# Nanobody variants against Cmr5

The target is the bacterial CRISPR type III-B/RAMP module-associated protein Cmr5.

Target sequence: MNENNLEYTLNKLGFDIANSSQKDKEILRFIDKALGVLSNDGVYAYYVFCLSKNDGKYSNIFINKPIKTLKPFFQSEYSDKAEEFFQELSKDIYELLFFKESLEKALIYARYHAKAMGE

Starting nanobody, numbered sequentially rather than by an antibody scheme: QLQLVESGGGLVQAGGSLRLSCTASGSTYSTGWFRQGPGKEREFVAYINEARGRIYYADSVKGRFTISRDNAKNTLYLQMNSLKSEDTAVYYCAAVPESVVGSQVWGKGTRVTVSS

Modelled complex:
């Protein structure tokens, strides 16, 4: 996989997440909370957090979009259904960590983009 | 409470070989090797996906490193041949235990130094 393609993809994912915050300021705080859960508690905890918080209001941008965006970079085949995706991902040390680290980068980019937009 | 213990690190000249071992105290879904060089972020080296029976290597180590597993001893090996100075790092074993889905456990690491 081309590393330049991945970095471009993560930056674009981050921009799309931040752009959503222009319609809903609560997304800015959600980015920080979700990143904290991901970094401290892991990918499955992140998934449960995003599903449960605000009745899953932000699931499309924080769960479904990351899955769709990152799936082409995996070695294994995964379901499009989020629950099945995270259950199987959670059994693979390489792809679990790849997803975690990639998503962390995208959320960091989202925070930077949101800051630039709201300054 | 899965525990991972690495061994086999040391000082070796470029072109040399080392074999690393990682012994797990329990069953795992997936186990692999990662490394962190001086001033660098931790990076993937090699792993076995037990559920799918597949082995993956980072491009930088393909053809030089071989991962294998002794299931009877619950031990993962990394045979490192044709070592280069850029292989200098602390090598970590990491696993997903069967007892706790979605968690990862790391060993304390074993240091490998490759001198020119």

All structures and binding changes here are computed predictions, not measurements.

## Variant 1: S30R

Binder Ser30 sits against target Asp92 and Ile93, hydrogen-bonding to the latter's backbone. With arginine there, predicted binding is greatly reduced. The model finds no reliable pose, perhaps because the long side chain cannot fit where serine makes its bond.

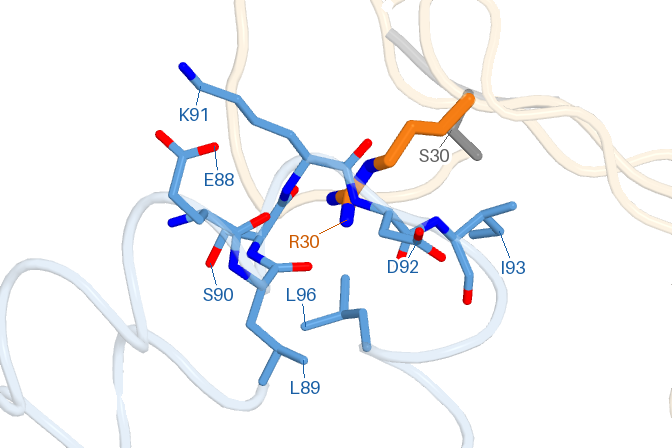
S30R overlaid on the earlier pose near target Asp92 and Ile93, with the old side chain gray, the new one orange and target residues blue. Here and below, any dashes link polar atoms that lie close in one sampled model; the description keeps to bonds found in a majority of the models.

## Variant 2: R52G

Glycine replaces binder Arg52, which rests against target Ser76. This variant is expected to be a much weaker binder. It cannot be placed confidently, suggesting that the starting interface relies on that contact or tolerates extra loop flexibility poorly.

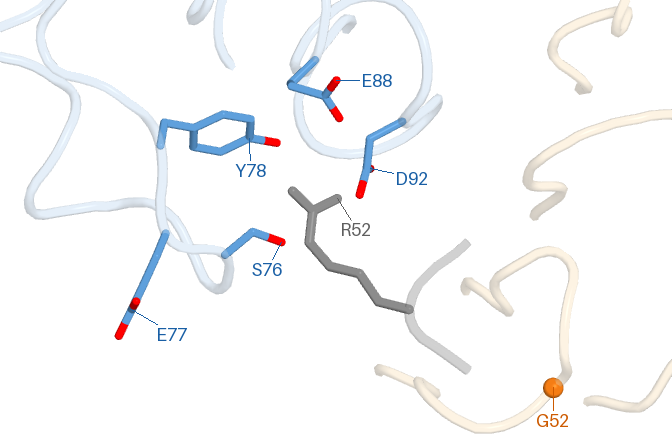
R52G overlaid on the earlier pose, beside target Ser76, Glu77 and Tyr78.

## Variant 3: S30T+G102H

Binder Ser30, bonded to the target's Ile93 backbone, becomes threonine, while Gly102, grazing target Ser90 and Leu96, becomes histidine. The pair is predicted to bind more weakly. No dependable pose emerges, and added bulk at either site could be responsible.

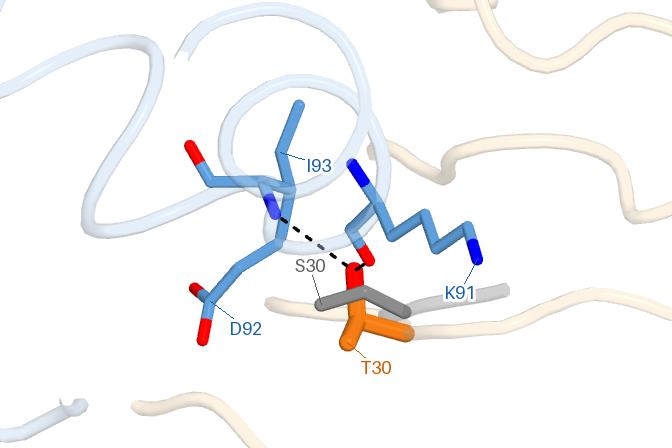
S30T beside target Lys91, Asp92 and Ile93.

## Variant 4: A94W

Binder Ala94, whose methyl group touches target Ile93, becomes tryptophan. By the model, binding is far less likely. The complex is left uncertain; the large indole probably crowds Ile93 away from the nanobody's framework.

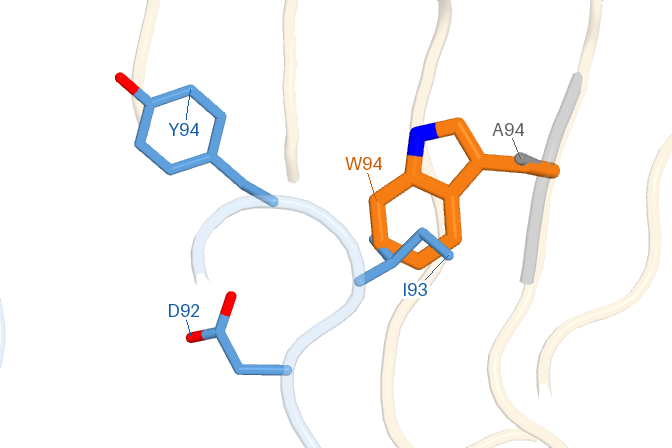
A94W overlaid on the earlier pose, with target Asp92, Ile93 and Tyr94.

## Variant 5: V96K

Lysine replaces binder Val96, which contacts target Lys91 and Ile93. Predicted binding is reduced, so the starting sequence remains the working design. There is no convincing pose, but burying a charge beside Ile93 would plausibly be costly.

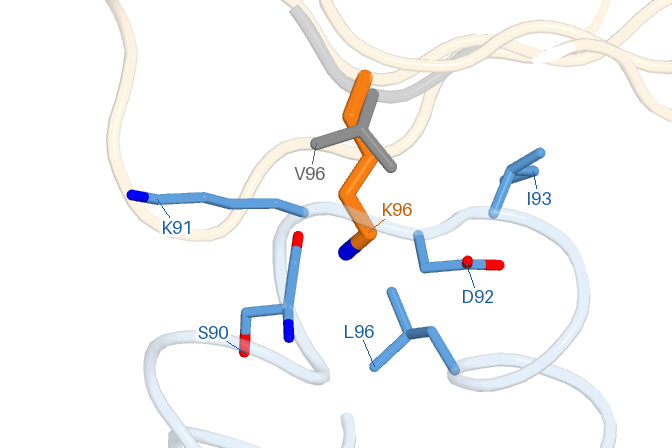
V96K overlaid on the earlier pose near target Lys91, Ile93 and Leu96.

## Variant 6: V101I+Q104I

Binder Val101 only brushes target Ser90, and binder Gln104 skims target Ile93, Leu96, Leu97 and Lys100. With isoleucine at both sites, the nanobody is predicted to bind much more tightly and becomes the working design.

Ile101 now meets target Tyr44, Gln87 and Ser90, while Ile104 settles against target Ile93, Leu96 and Leu97. Binder Val96 loses its contact with target Lys91. Fuller nonpolar coverage of the target's helices likely explains the gain, though neither swap can be credited alone.

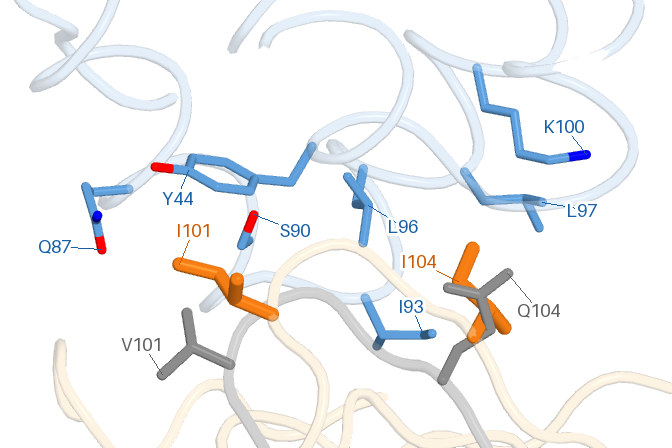
V101I+Q104I among target Tyr44, Gln87, Ser90, Ile93, Leu96 and Leu97.

## Variant 7: R52G

Binder Arg52 now only grazes target Ser76, Tyr78, Glu88 and Asp92. Swapping it for glycine leaves predicted binding essentially unchanged, and the working design keeps arginine.

Gly52 has no stable partner. Binder Ser30 and Glu50 gain contacts with target Lys91, the latter through a backbone hydrogen bond, while binder Ala94 and Ile104 lose theirs with target Ile93. The same swap was very costly earlier, so the isoleucine pair may have made Arg52 dispensable.

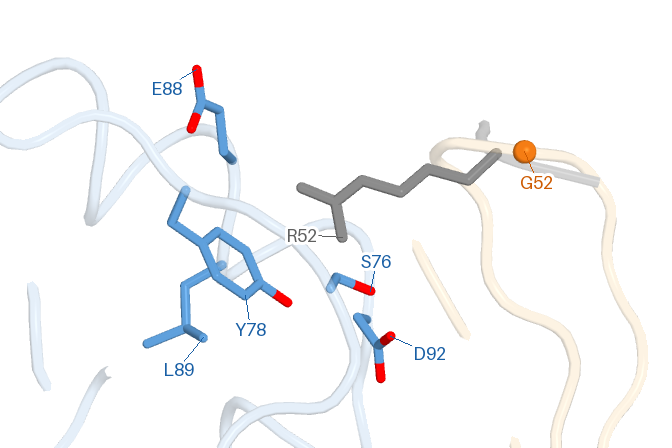
R52G near target Ser76, Tyr78, Glu88 and Asp92.

## Variant 8: Y47W

Binder Tyr47 lies along target Asp92, Ile93 and Tyr94 and hydrogen-bonds to Asp92. The tryptophan variant is expected to be a far weaker binder. It has no trustworthy pose, plausibly because the wider ring fits poorly and lacks tyrosine's hydroxyl.

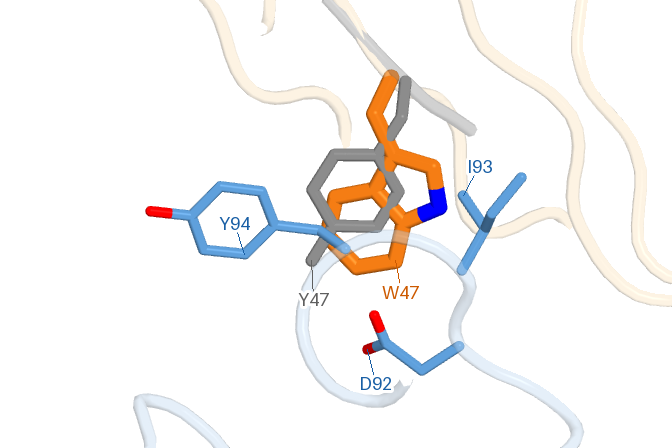
Y47W beside target Asp92, Ile93 and Tyr94.

## Variant 9: S30M+R52F

Methionine replaces binder Ser30, the partner of the target's Ile93 backbone, and phenylalanine replaces Arg52, loosely adjoining target Ser76. Predicted binding is sharply reduced, and the pose is unresolved. Since this design tolerates losing Arg52, methionine is the likelier cause, although phenylalanine could add its own penalty.

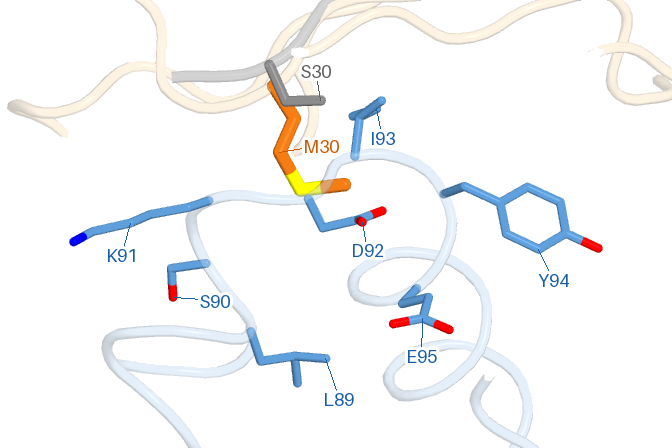
S30M overlaid on the earlier pose near target Lys91, Asp92 and Ile93.

## Variant 10: I104Y

Binder Ile104, nestled against target Ile93, Leu96 and Leu97, becomes tyrosine. The model makes this variant less likely to bind. Tyr104 keeps those partners and reaches target Lys100, and binder Val96 regains target Lys91. The added contacts do not explain the decline; a compact aliphatic group may simply fit this patch better.

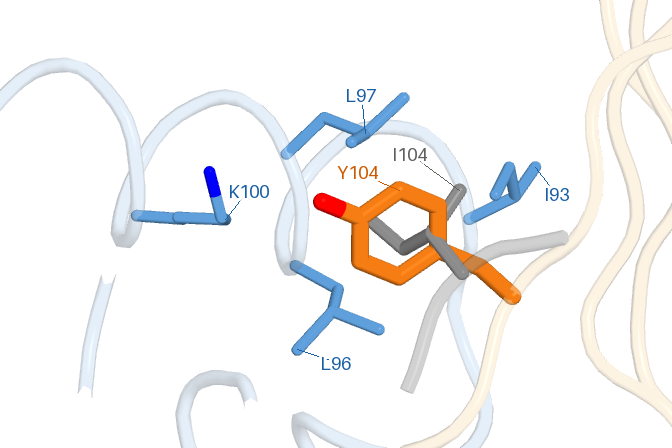
I104Y with target Ile93, Leu96, Leu97 and Lys100.

## Variant 11: Y47F

This swap removes the hydroxyl through which binder Tyr47 bonds to target Asp92. The nanobody is predicted to bind more weakly. Phe47 still covers target Asp92, Ile93 and Tyr94, but the hydrogen bond is gone and binder Ala94 no longer meets Ile93. The hydroxyl therefore seems to contribute beyond the ring's packing.

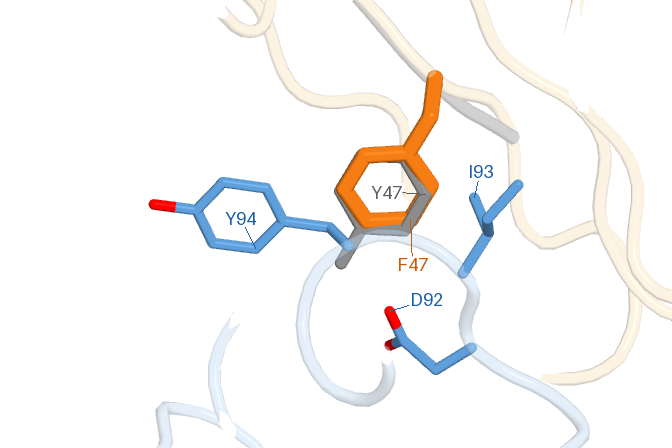
Y47F next to target Asp92, Ile93 and Tyr94.

## Variant 12: G32F+A94V

Binder Gly32 scarcely reaches target Ile93, while binder Ala94 touches it directly. Enlarging them to phenylalanine and valine greatly reduces predicted binding. The model settles on no clear arrangement, possibly because together they fill the space Ile93 needs.

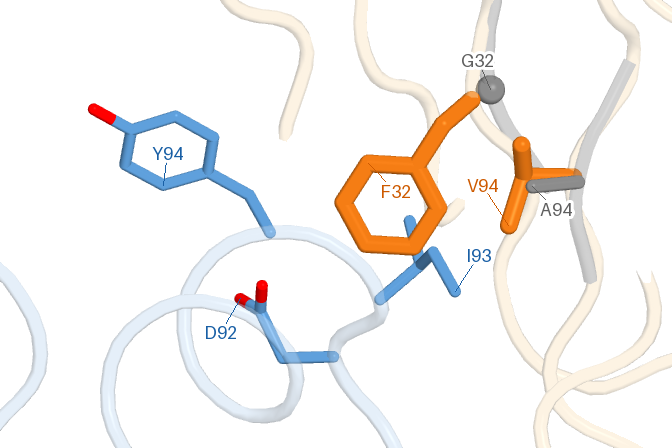
G32F+A94V overlaid on the earlier pose, with target Asp92, Ile93 and Tyr94.

## Variant 13: T31M+I104L

Binder Thr31, at the fringe of target Ile93, becomes methionine, and Ile104, against target Ile93, Leu96 and Leu97, becomes leucine. A much weaker binder is expected.

Met31 stays peripheral, and Leu104 loses target Leu96. Binder Ser30 gives up its contact with target Asp92 and gains a hydrogen bond to the target's Lys91 backbone. Leucine's different branching may fit less well, but these modest shifts do not fully explain the drop or isolate either swap.

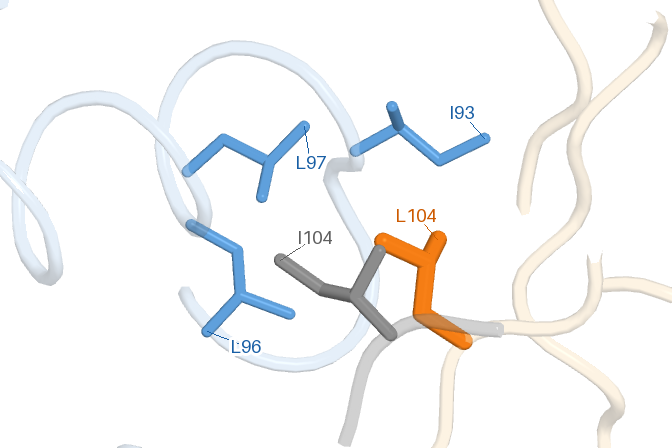
I104L beside target Ile93, Leu96 and Leu97.

## Variant 14: A94I

Isoleucine replaces binder Ala94 against target Ile93. Predicted binding is reduced, leaving V101I+Q104I as the working design. Ile94 touches the same residue and gains no others, which again suggests little room for bulk here.

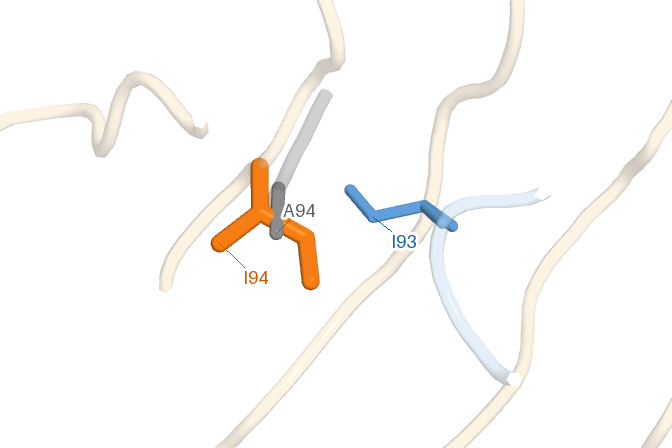
A94I next to target Ile93.

## Variant 15: Y29R

Binder Tyr29, which leans on target Lys91, becomes arginine. This variant is predicted to bind more tightly and is carried forward as the working design. Arg29 contacts target Ser90 instead, and binder Ala94 loses touch with target Ile93. No salt bridge appears, so the flexible side chain may just follow this helix end better than a rigid ring.

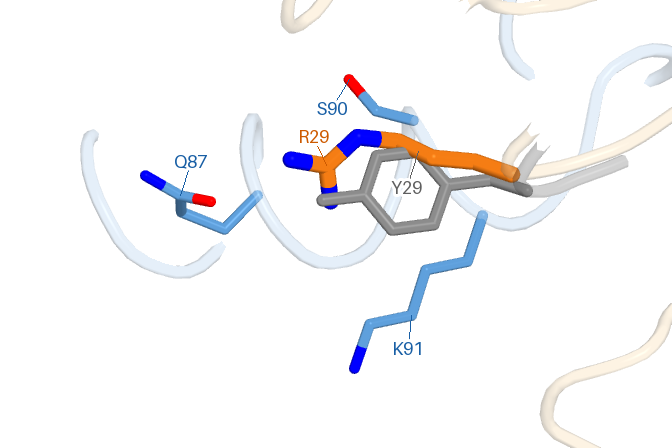
Y29R near target Gln87, Ser90 and Lys91.

## Variant 16: G102A

The backbone of binder Gly102 now hydrogen-bonds to target Ser90 and to the backbone of target Val43. With alanine, predicted binding is about the same, and glycine stays. Ala102 keeps the Ser90 bond but trades the Val43 bond for packing, while binder Ile101 gains target Phe86. These changes may roughly cancel.

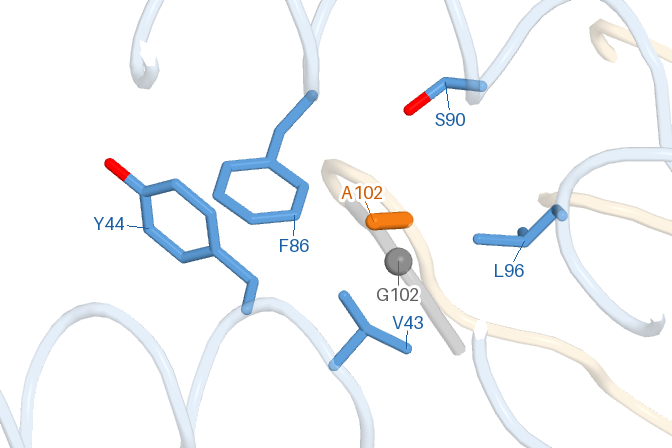
G102A among target Val43, Phe86 and Ser90.

## Variant 17: S103Y

Tyrosine replaces binder Ser103, which makes only glancing contact with target Asp41 and Leu96. The result is expected to be a stronger binder, and the swap is kept. Tyr103 lies against Asp41, and binder Ile101 picks up target Phe86. The ring probably spans a gap that serine leaves open.

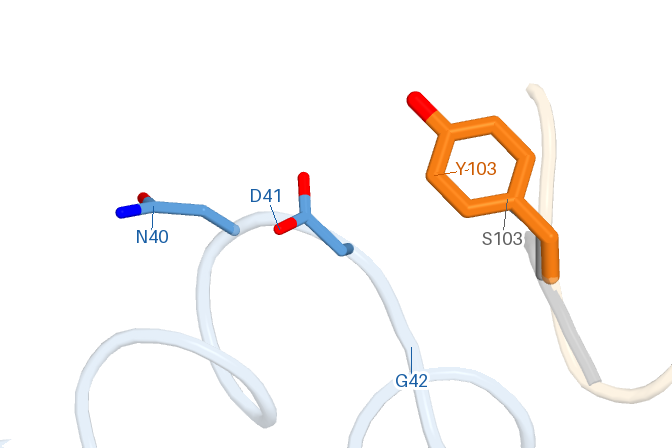
S103Y beside target Asn40, Asp41 and Gly42.

## Y29R+V101I+S103Y+Q104I

The best design of the series combines these four swaps. It has a confidently modelled interface and is predicted to bind much more tightly than the start.

Final sequence: QLQLVESGGGLVQAGGSLRLSCTASGSTRSTGWFRQGPGKEREFVAYINEARGRIYYADSVKGRFTISRDNAKNTLYLQMNSLKSEDTAVYYCAAVPESVIGYIVWGKGTRVTVSS

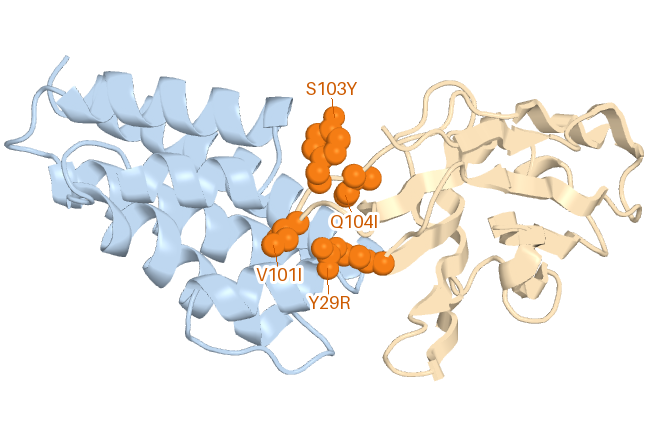
The whole final complex, with the target pale blue, the binder pale orange and side chains that differ from the start as orange spheres.

## What Cmr5 wants from a binder

The predictions favor nonpolar coverage of target Ile93, Tyr94, Leu96 and Leu97, supplied by binder Phe34, Phe44, Tyr47, Val96, Ile104 and Trp106. They also favor extending the interface toward target Tyr44, Phe86 and Asp41, with isoleucine at binder position 101 (tested together with Ile104) and tyrosine at 103. Arginine is preferred to tyrosine at binder position 29.

Hydrogen bonds border this surface. Binder Ser30 bonds to the target's Ile93 backbone, binder Tyr47 and Asn49 to target Asp92, and the backbone of binder Gly102 to target Val43 and Ser90. Binder Arg42 adds a salt bridge with target Glu101.

On the binder, the predictions favor keeping positions 30 and 94 small, and disfavor lysine at 96, tyrosine at 104 and either phenylalanine or tryptophan at 47. Removing Arg52 is tolerated with the isoleucine pair but not without it, so a peripheral residue's value appears to depend on the rest of the interface.